Client: What is the target, and where is its site?

Consultant: It is a STAS domain-containing protein from Planctomycetota, possibly just one domain of it. The site is mostly helical, with adjoining loops and a strand.

Client: I have the target sequence: MPLNTWSDDILIAELSDEPMFSEDMDGLLQRLEESVKSEESIPNIIVDLKSVATVNSSNLGALLKLRTTLGQNDRRILICSVSDGVWTALLATGLDRVFAFSEDVTTALAMLQLEG
My starting antibody Fv is: VH: QVQLQESGPGLVKPSETLSLTCTVSGGSSSLSGYAWGWIRQPPGKGLEWIGSIYSDGFALYNPSLKSRVTISVDTSKNQFSLKMNSMTAADTAVYYCAREPVGSRGSSSRPGDGFIDYWGQGTLVTVSS VL: QSALTQPPSVSGAPGQRVAISCTGSSAGNVAIDSLHWYQQLPRTAPKLLIYGSKKRPSGVPDRFSGSQSGTSASLVITGLQPEDEADYFCQSFDVSLKSTVFGTGTKVTVL

Structure prediction before any mutation:
């Protein structure tokens, strides 16, 4: 799984098109659920979609579950490097009003450090 | 400071079509970066979302109203409009236009939490035979 | 019955604390994990009071606060004042309906 622990407080998840998207998201969600059960610290997560050309409804559902899990633990999700195809899917579902975005990972890192 | 102003007729006959326009003024930005909504409130009752439109013309609608509602946008005039067919007495309400911050894929300045930051004053529309 | 549920009314004397609940009607597949609150004074348009469950826009007094746990949220008014007499609505976005949804509304009466 292409995870980068940038600090104790921030995790960068680099996703790819299917089938890796679903596999990596399942692993990430399972890791977070285990951390919650163990009362370990939960990072803020930057989701890097640089290598993702399209998403399906299951992929969007996984991102929503990630957002919910992080929000319940006072942590944030930021989605960055969104392609035209992914953006179209977000608009069609209204999820552009649900998620926070930034241009790239560098901008997302700066935003999280200023907030917190 | 952005301002939203509804305009249109206050009286509509049953079975006819309501047409309202919201004019957006003030502020330094165009319609981009926001969704633009219509909400109504029957006298003494709660709020009902009708639909919202983006500056590129993509729209979302309340499923219970979708068959008779069209929302449109004119970015050159900083306006968006509501058309609602087949009006009945049950459609008597105050109609509000609204601005809704949404996420922009290239900007971190406005998180898309799906709230309404500015409302118009509202305009009463009465459906009377 | 698809709306966010609020008590129809709450009341308090000046200086007291009142709380307004907002509860989603369906299990956790609704994106109501960030709830917003609007104050509607008599015969006026609604005004944003709280967004993102707990953030106050500029100009909203700190006696208004919000919290959220799961699909349930609460708006609290401490130090209740006569000008707080209004209708209060919660709001979220329901992903399955692709719709903005408002709560049923709560009338706050100052005794």
């Amino acid at each position: 799984m292409p995870l980068n622990t940038w600090s104790d407080d921030i995790l960068i998840a680099e996703l790819s098109d299917e089938p890796m998207f679903s596999e990596d998201m399942d692993g990430l969600l399972q890791r977070l659920e285990e951390s919650v059960k163990s009362e370990e610290s939960i990072p803020n997560i930057i989701v890097d979609l640089k290598s993702v050309a399209t998403v399906n409804s299951s992929n969007l559902g996984a991102l929503l579950k990630l957002r919910t899990t992080l929000g319940q633990n006072d942590r944030r999700i930021l989605i960055c490097s969104v392609s035209d195809g992914v953006w179209t899917a977000l608009l069609a579902t209204g999820l552009d009003r649900v998620f926070a975005f930034s241009e790239d990972v560098t901008t997302a890192l700066a935003m999280l450090q200023l907030e917190g | 400071q952005v301002q939203l102003q509804e305009s249109g007729p206050g009286l509509v006959k049953p079975s006819e079509t309501l047409s309202l326009t919201c004019t957006v003024s003030g502020g330094s930005s165009s319609l981009s970066g926001y969704a633009w909504g219509w909400i109504r409130q029957p006298p003494g009752k709660g709020l009902e979302w009708i639909g919202s439109i983006y500056s590129d013309g993509f729209a979302l609608y309340n499923p219970s109203l979708k068959s008779r509602v069209t929302i449109s946008v004119d970015t050159s005039k900083n306006q968006f409009s509501l058309k609602m067919n087949s009006m009945t007495a049950a459609d008597t309400a105050v109609y509000y236009c609204a601005r809704e911050p949404v996420g922009s894929r290239g900007s971190s300045s406005r998180p898309g939490d799906g709230f309404i930051d500015y409302w118009g004053q509202g305009t009463l529309v009465t459906v009377s035979s | 019955q698809s709306a966010l549920t609020q008590p129809p009314s709450v009341s308090g004397a000046p200086g007291q604390r009142v709380a307004i609940s907002c509860t989603g009607s369906s299990a956790g597949n609704v994106a109501i994990d960030s709830l917003h609150w609007y104050q509607q004074l008599p015969r006026t348009a609604p005004k944003l009071l709280i967004y993102g469950s707990k953030k106050r826009p500029s100009g909203v007094p700190d006696r208004f606060s919000g919290s959220q746990s799961g699909t349930s949220a609460s708006l609290v008014i401490t130090g209740l004042q006569p000008e707080d007499e209004a209708d209060y609505f919660c709001q979220s976005f329901d992903v399955s309906l692709k719709s903005t949804v408002f709560g049923t509304g709560t009338k706050v009466t100052v005794l």

Consultant: Numbering runs sequentially along each chain, and residues without a VH or VL label belong to the target. Every structure and outcome here is computed, not measured. The incumbent means the best design so far.

Client: With VH Arg110→Leu, is binding tightened or loosened?

Consultant: Loosened, by the look of the prediction. This CDR-H3 arginine has no steady target contact, yet the mutant cannot be placed confidently. The contacts don't explain why.

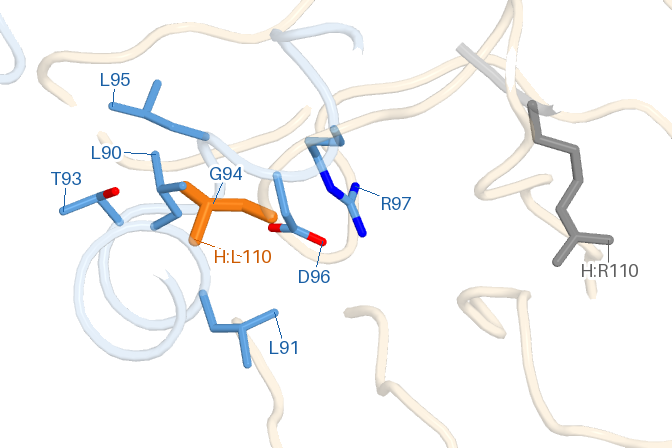
VH Arg110→Leu, laid onto the earlier pose near Leu91, Asp96 and Arg97, with the old side chain gray, the new orange and target residues blue. The close-ups each come from a single predicted structure, whose polar contacts are dashed; the text goes by what most predictions agree on, which may be fewer bonds.

Client: If VH Ser52→Glu and VH Ser108→Ala went in, would the complex be more or less stable?

Consultant: Less stable, the model predicts. VH Ser52 grazes Arg97 and VH Ser108 rests on Met111, but the mutant has no reliable pose. Glutamate might seem a natural partner for Arg97, yet neither replacement can be judged separately.

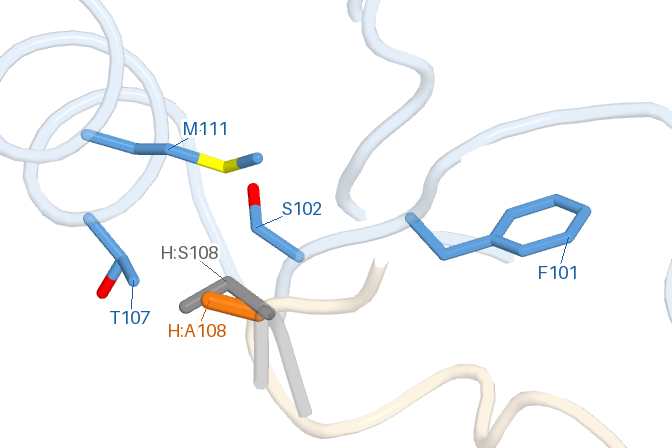
VH Ser108→Ala with Phe101, Ser102, Thr107 and Met111.

Client: Rate VH Ala35→Ile: helps, hurts, or neutral?

Consultant: Hurts, as modelled. The CDR-H1 alanine only brushes Arg97, and isoleucine leaves the docking uncertain. A branched side chain may crowd the space where Arg97 meets VH Glu100.

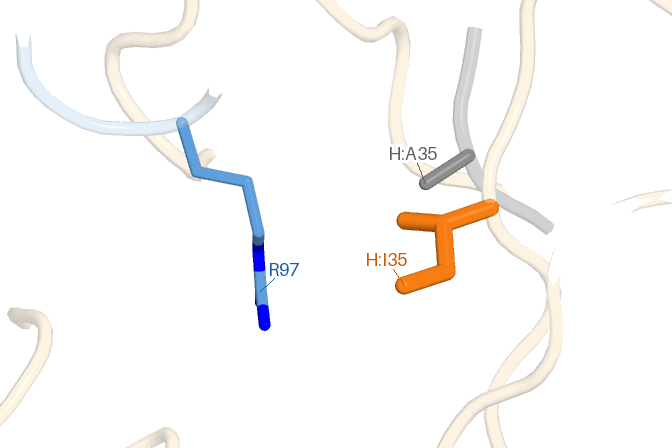
VH Ala35→Ile beside Arg97.

Client: Suppose the incumbent acquires VH Gly106→Ser and VL Phe93→Glu. Which way does binding move?

Consultant: Downward, the prediction suggests. VH Gly106 hardly reaches Glu103, while VL Phe93 in CDR-L3 lies against Gly94 and Arg97. No dependable pose emerges. Swapping a packed ring for a charge is plausibly costly, though the serine could share the blame.

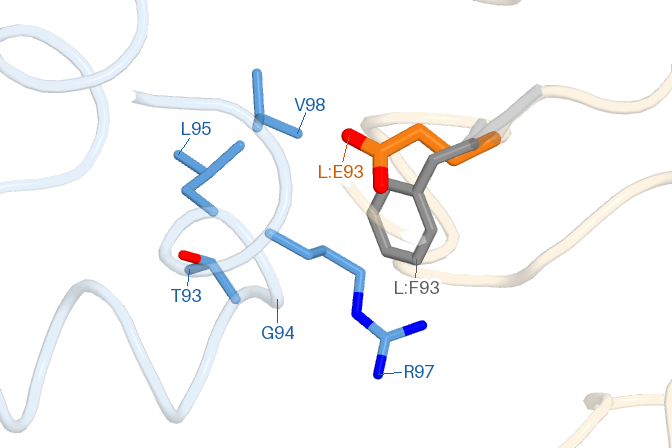
VL Phe93→Glu, laid onto the earlier pose near Gly94, Leu95 and Arg97.

Client: Does VH Arg105→Trp tighten or loosen binding?

Consultant: It is predicted to loosen it. This CDR-H3 arginine forms a salt bridge with Asp84, hydrogen-bonds to the backbone of Val82 and Ser83, and packs against Val82, Asp84 and Trp87. Tryptophan cannot supply that charge or spread of hydrogen bonds, which probably explains why the pose becomes uncertain.

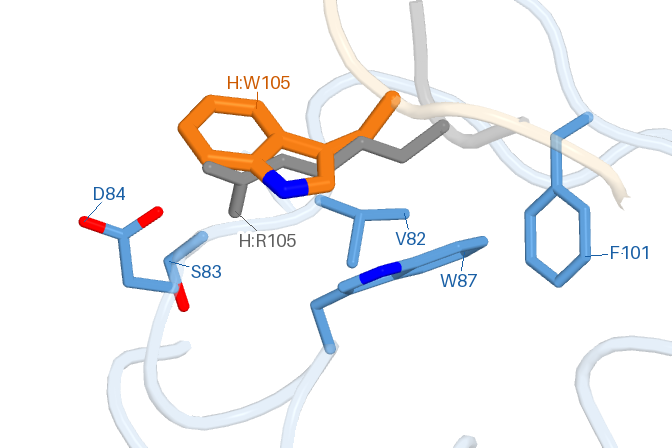
VH Arg105→Trp with Val82, Ser83, Asp84 and Trp87.

Client: Would VH Tyr54→His make the complex more or less stable?

Consultant: More stable, by prediction, and this mutant becomes the incumbent. The CDR-H2 tyrosine packs on Leu91 and Asp96 and hydrogen-bonds to the latter; histidine keeps only Leu91. VH Phe58 gains Thr88, while VL Thr100 loses its hydrogen bond to Arg97. Perhaps the smaller ring lets the loop settle better.

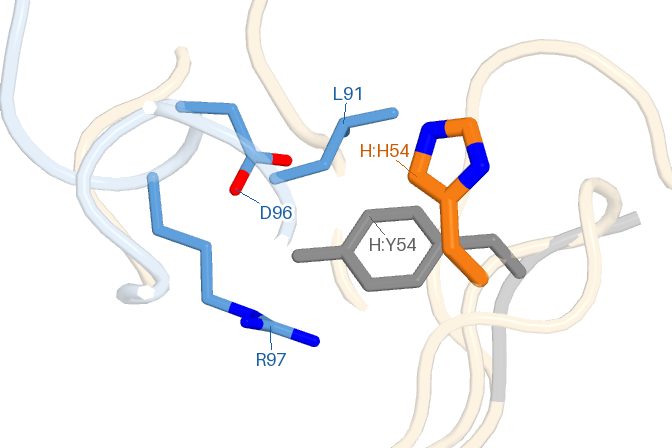
VH Tyr54→His with Leu91, Asp96 and Arg97.

Client: How do you rate VH Phe58→Ile with VH Ser108→Thr?

Consultant: The pair is predicted to help, and both carry forward. At VH 58, contact with Thr88, Leu91 and Ala92 narrows to Leu91. VH Ser108 skims Phe101 and Met111, whereas threonine has no steady partner. Backbone hydrogen bonds from VH Asp113 and VH Gly114 to Arg97 also vanish, so the contacts don't account for the gain.

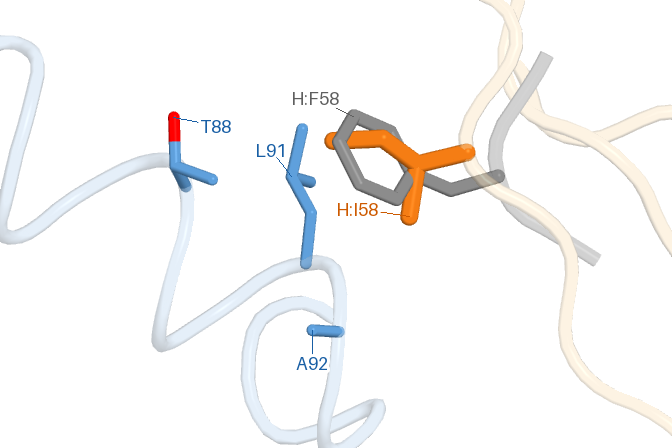
VH Phe58→Ile with Thr88, Leu91 and Ala92.

Client: If the incumbent acquires VL Ser34→Leu, where does binding go?

Consultant: Upward in the model, so leucine stays. This CDR-L1 position trades a hydrogen bond to Arg67 for packing on Val98. VH Ile58 picks up Thr88, and VH Ser109 loses its hydrogen bond to the Phe101 backbone. Covering nonpolar Val98 seems worth more than the serine's polar contact.

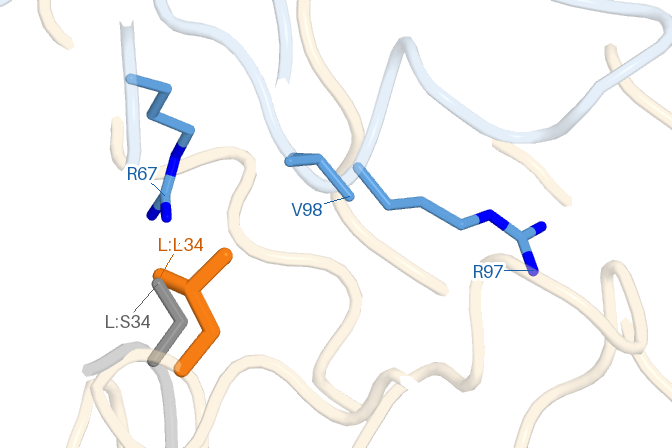
VL Ser34→Leu with Arg67, Arg97 and Val98.

Client: On this incumbent, does VH Arg110→Leu tighten or loosen binding?

Consultant: Loosens it, going by the prediction. Unlike arginine, leucine packs on Met111, and VH Ser109 gains a backbone hydrogen bond with Phe101. But VH Ile58 loses Ala92, and VH Arg105 loses a backbone bond with Glu103. Arginine may influence the loop's shape without itself holding the target.

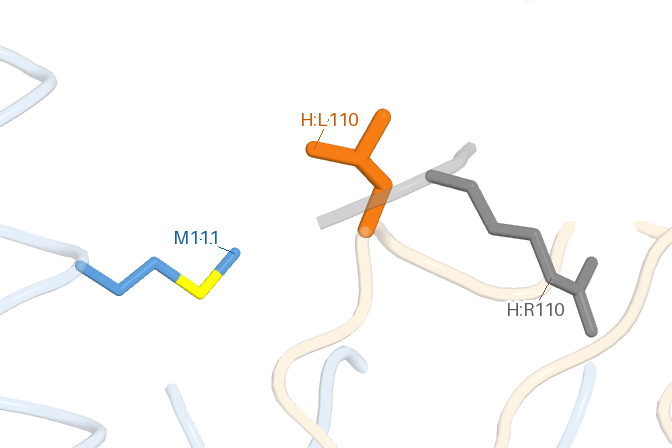
VH Arg110→Leu near Met111, with the old binder laid onto the new pose.

Client: With VH Asp113→His and VL Leu34→Ser, is the complex more or less stable?

Consultant: Less stable, as computed. Histidine packs on Arg97, which aspartate only grazes, but serine gives up Val98 and finds no steady partner. VH Ser109 gains the Phe101 backbone bond, while VH Ile58 loses Thr88 and VH Arg105 loses Glu103. Removing the leucine is the likelier cause, given its earlier benefit alone.

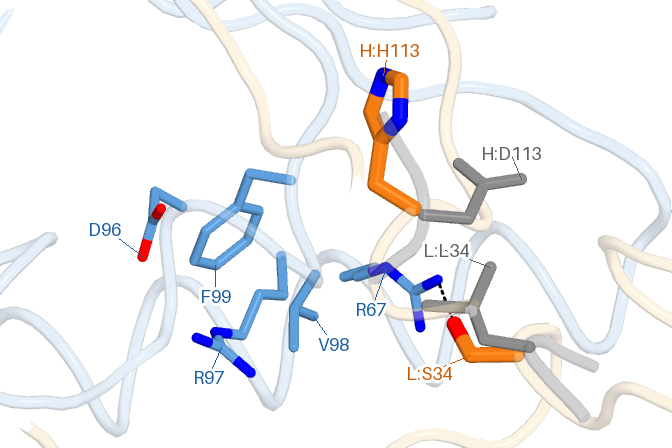
VL Leu34→Ser and VH Asp113→His with Arg67, Arg97 and Val98.

Client: Rate VH Leu60→Trp.

Consultant: It hurts badly in the prediction. The CDR-H2 leucine lightly touches Leu91 through Gly94, and Arg97; tryptophan presses on Thr93, Gly94 and Arg97. VH His54 gains a hydrogen bond to Asp96 and VL Phe93 reaches Leu95. However, hydrogen bonds break between VH Ser52 and Arg97, VH Gly103 and Asp96, and VH Arg105 and Glu103. The bulky ring probably wedges the partners out of alignment.

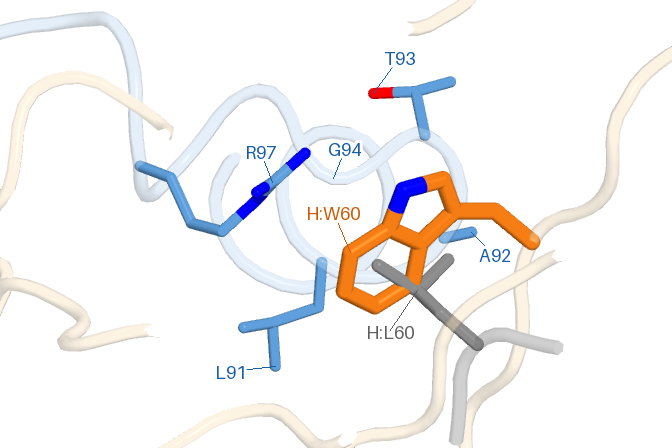
VH Leu60→Trp with Thr93, Gly94 and Arg97.

Client: Which direction would VH Gly106→Ser plus VL Lys98→Ser move binding?

Consultant: Downward, the model expects. VH 106 still just brushes Glu103. VL Ser98 keeps lysine's packing on Thr93 and adds a hydrogen bond to its backbone. VH Leu60 gains Thr93 and VH Ser109 bonds to the Phe101 backbone, though VH Ile58 loses Thr88. The contacts leave the decline unexplained; glycine's flexibility or lysine's length could matter.

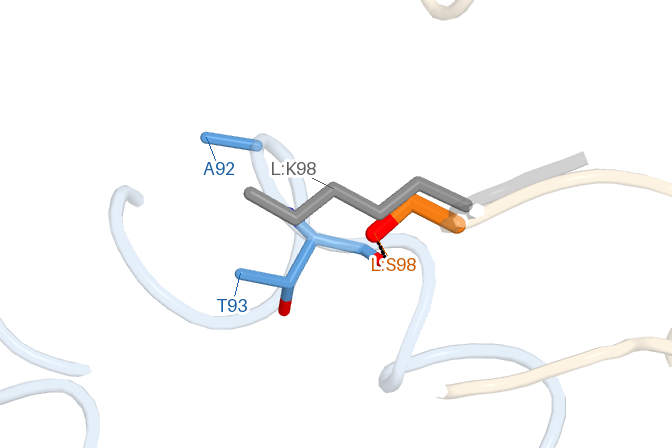
VL Lys98→Ser with Ala92 and Thr93.

Client: With VL Val95→Trp and VL Lys98→Thr, is binding tightened or loosened?

Consultant: Loosened, as modelled. VL Val95 in CDR-L3 sits against Leu64 and Leu95; tryptophan keeps Leu64 but exchanges Leu95 for Val98. Threonine still packs on Thr93. VH Ile58 loses Thr88 and VH Arg105 loses Glu103, so the fit may shift, through either replacement.

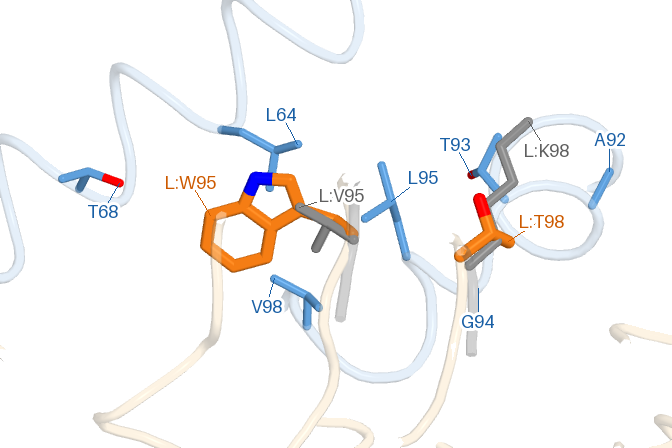
VL Val95→Trp and VL Lys98→Thr with Leu64, Thr93, Leu95 and Val98.

Client: If VH Asp113→Tyr went in, would the complex be more or less stable?

Consultant: About equally stable by prediction, so the incumbent stands. Aspartate grazes Arg97, and tyrosine skims Arg97 through Ala100 without packing firmly. VL Thr100 gains a hydrogen bond to Arg97. The negative charge at VH 113 appears dispensable.

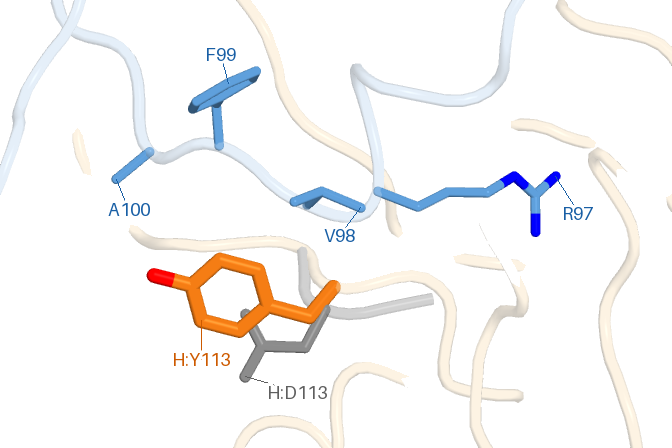
VH Asp113→Tyr with Arg97, Val98, Phe99 and Ala100.

Client: Rate VL Ala31→Val with VL Lys98→Arg.

Consultant: The pair helps in the model, and both are kept. The CDR-L1 alanine scarcely touches Arg67, whereas valine packs on Val98. Arginine preserves lysine's charge and its contact with Thr93. Extra cover for Val98 is an appealing explanation, but neither replacement is tested alone.

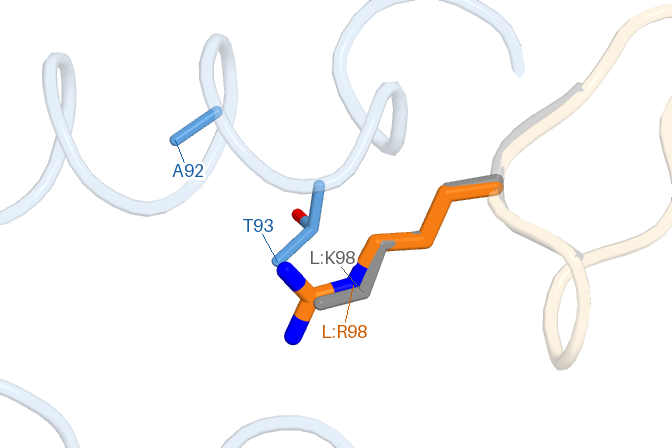
VL Lys98→Arg with Ala92 and Thr93.

Client: Which design is best overall?

Consultant: That last mutant, predicted to bind far better than the start, with a confidently modelled interface. It carries VH Tyr54→His, Phe58→Ile and Ser108→Thr, plus VL Ala31→Val, Ser34→Leu and Lys98→Arg.
Its sequence is: VH: QVQLQESGPGLVKPSETLSLTCTVSGGSSSLSGYAWGWIRQPPGKGLEWIGSIHSDGIALYNPSLKSRVTISVDTSKNQFSLKMNSMTAADTAVYYCAREPVGSRGSTSRPGDGFIDYWGQGTLVTVSS VL: QSALTQPPSVSGAPGQRVAISCTGSSAGNVVIDLLHWYQQLPRTAPKLLIYGSKKRPSGVPDRFSGSQSGTSASLVITGLQPEDEADYFCQSFDVSLRSTVFGTGTKVTVL

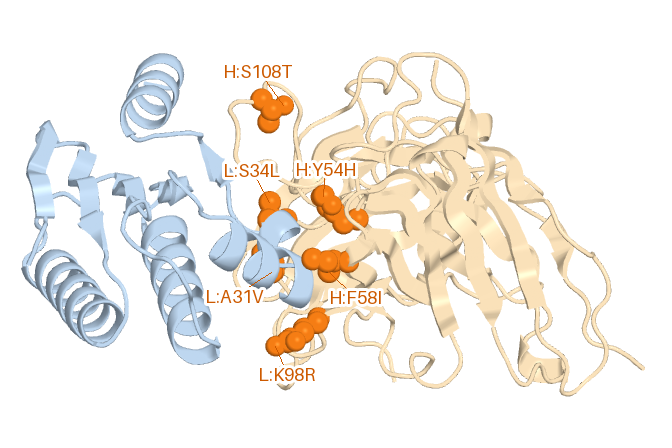
The final complex, with the target pale blue, the binder pale orange and side chains that differ from the start as orange spheres.

Client: What does this target want from a binder?

Consultant: The predictions favor matched charges alongside moderately sized packing residues. VH Arg105 pairs with Asp84 and rests on Trp87, VH Glu100 pairs with Arg97, and VL Asp33 with Arg67, though only VH Arg105 is tested directly. VH Ser52 hydrogen-bonds to Arg97, and VH Gly103 to the Asp96 backbone.

For packing, they favor histidine at VH 54 and an aliphatic residue at VH 58 against Leu91, and leucine at VL 34, probably joined by valine at VL 31, over Val98. Less certainly, since the evidence comes from paired replacements, they favor VL Phe93 on Gly94 and Arg97, VL Val95 on Leu64 and Leu95, and a long basic side chain at VL 98 beside Thr93.

They disfavor extra bulk at VH 35 and especially VH 60, tryptophan at VH 105, and leucine at VH 110. Both mutants with serine at VH 106 also fare worse. Added contacts do not guarantee better predicted binding, particularly when existing hydrogen bonds are lost.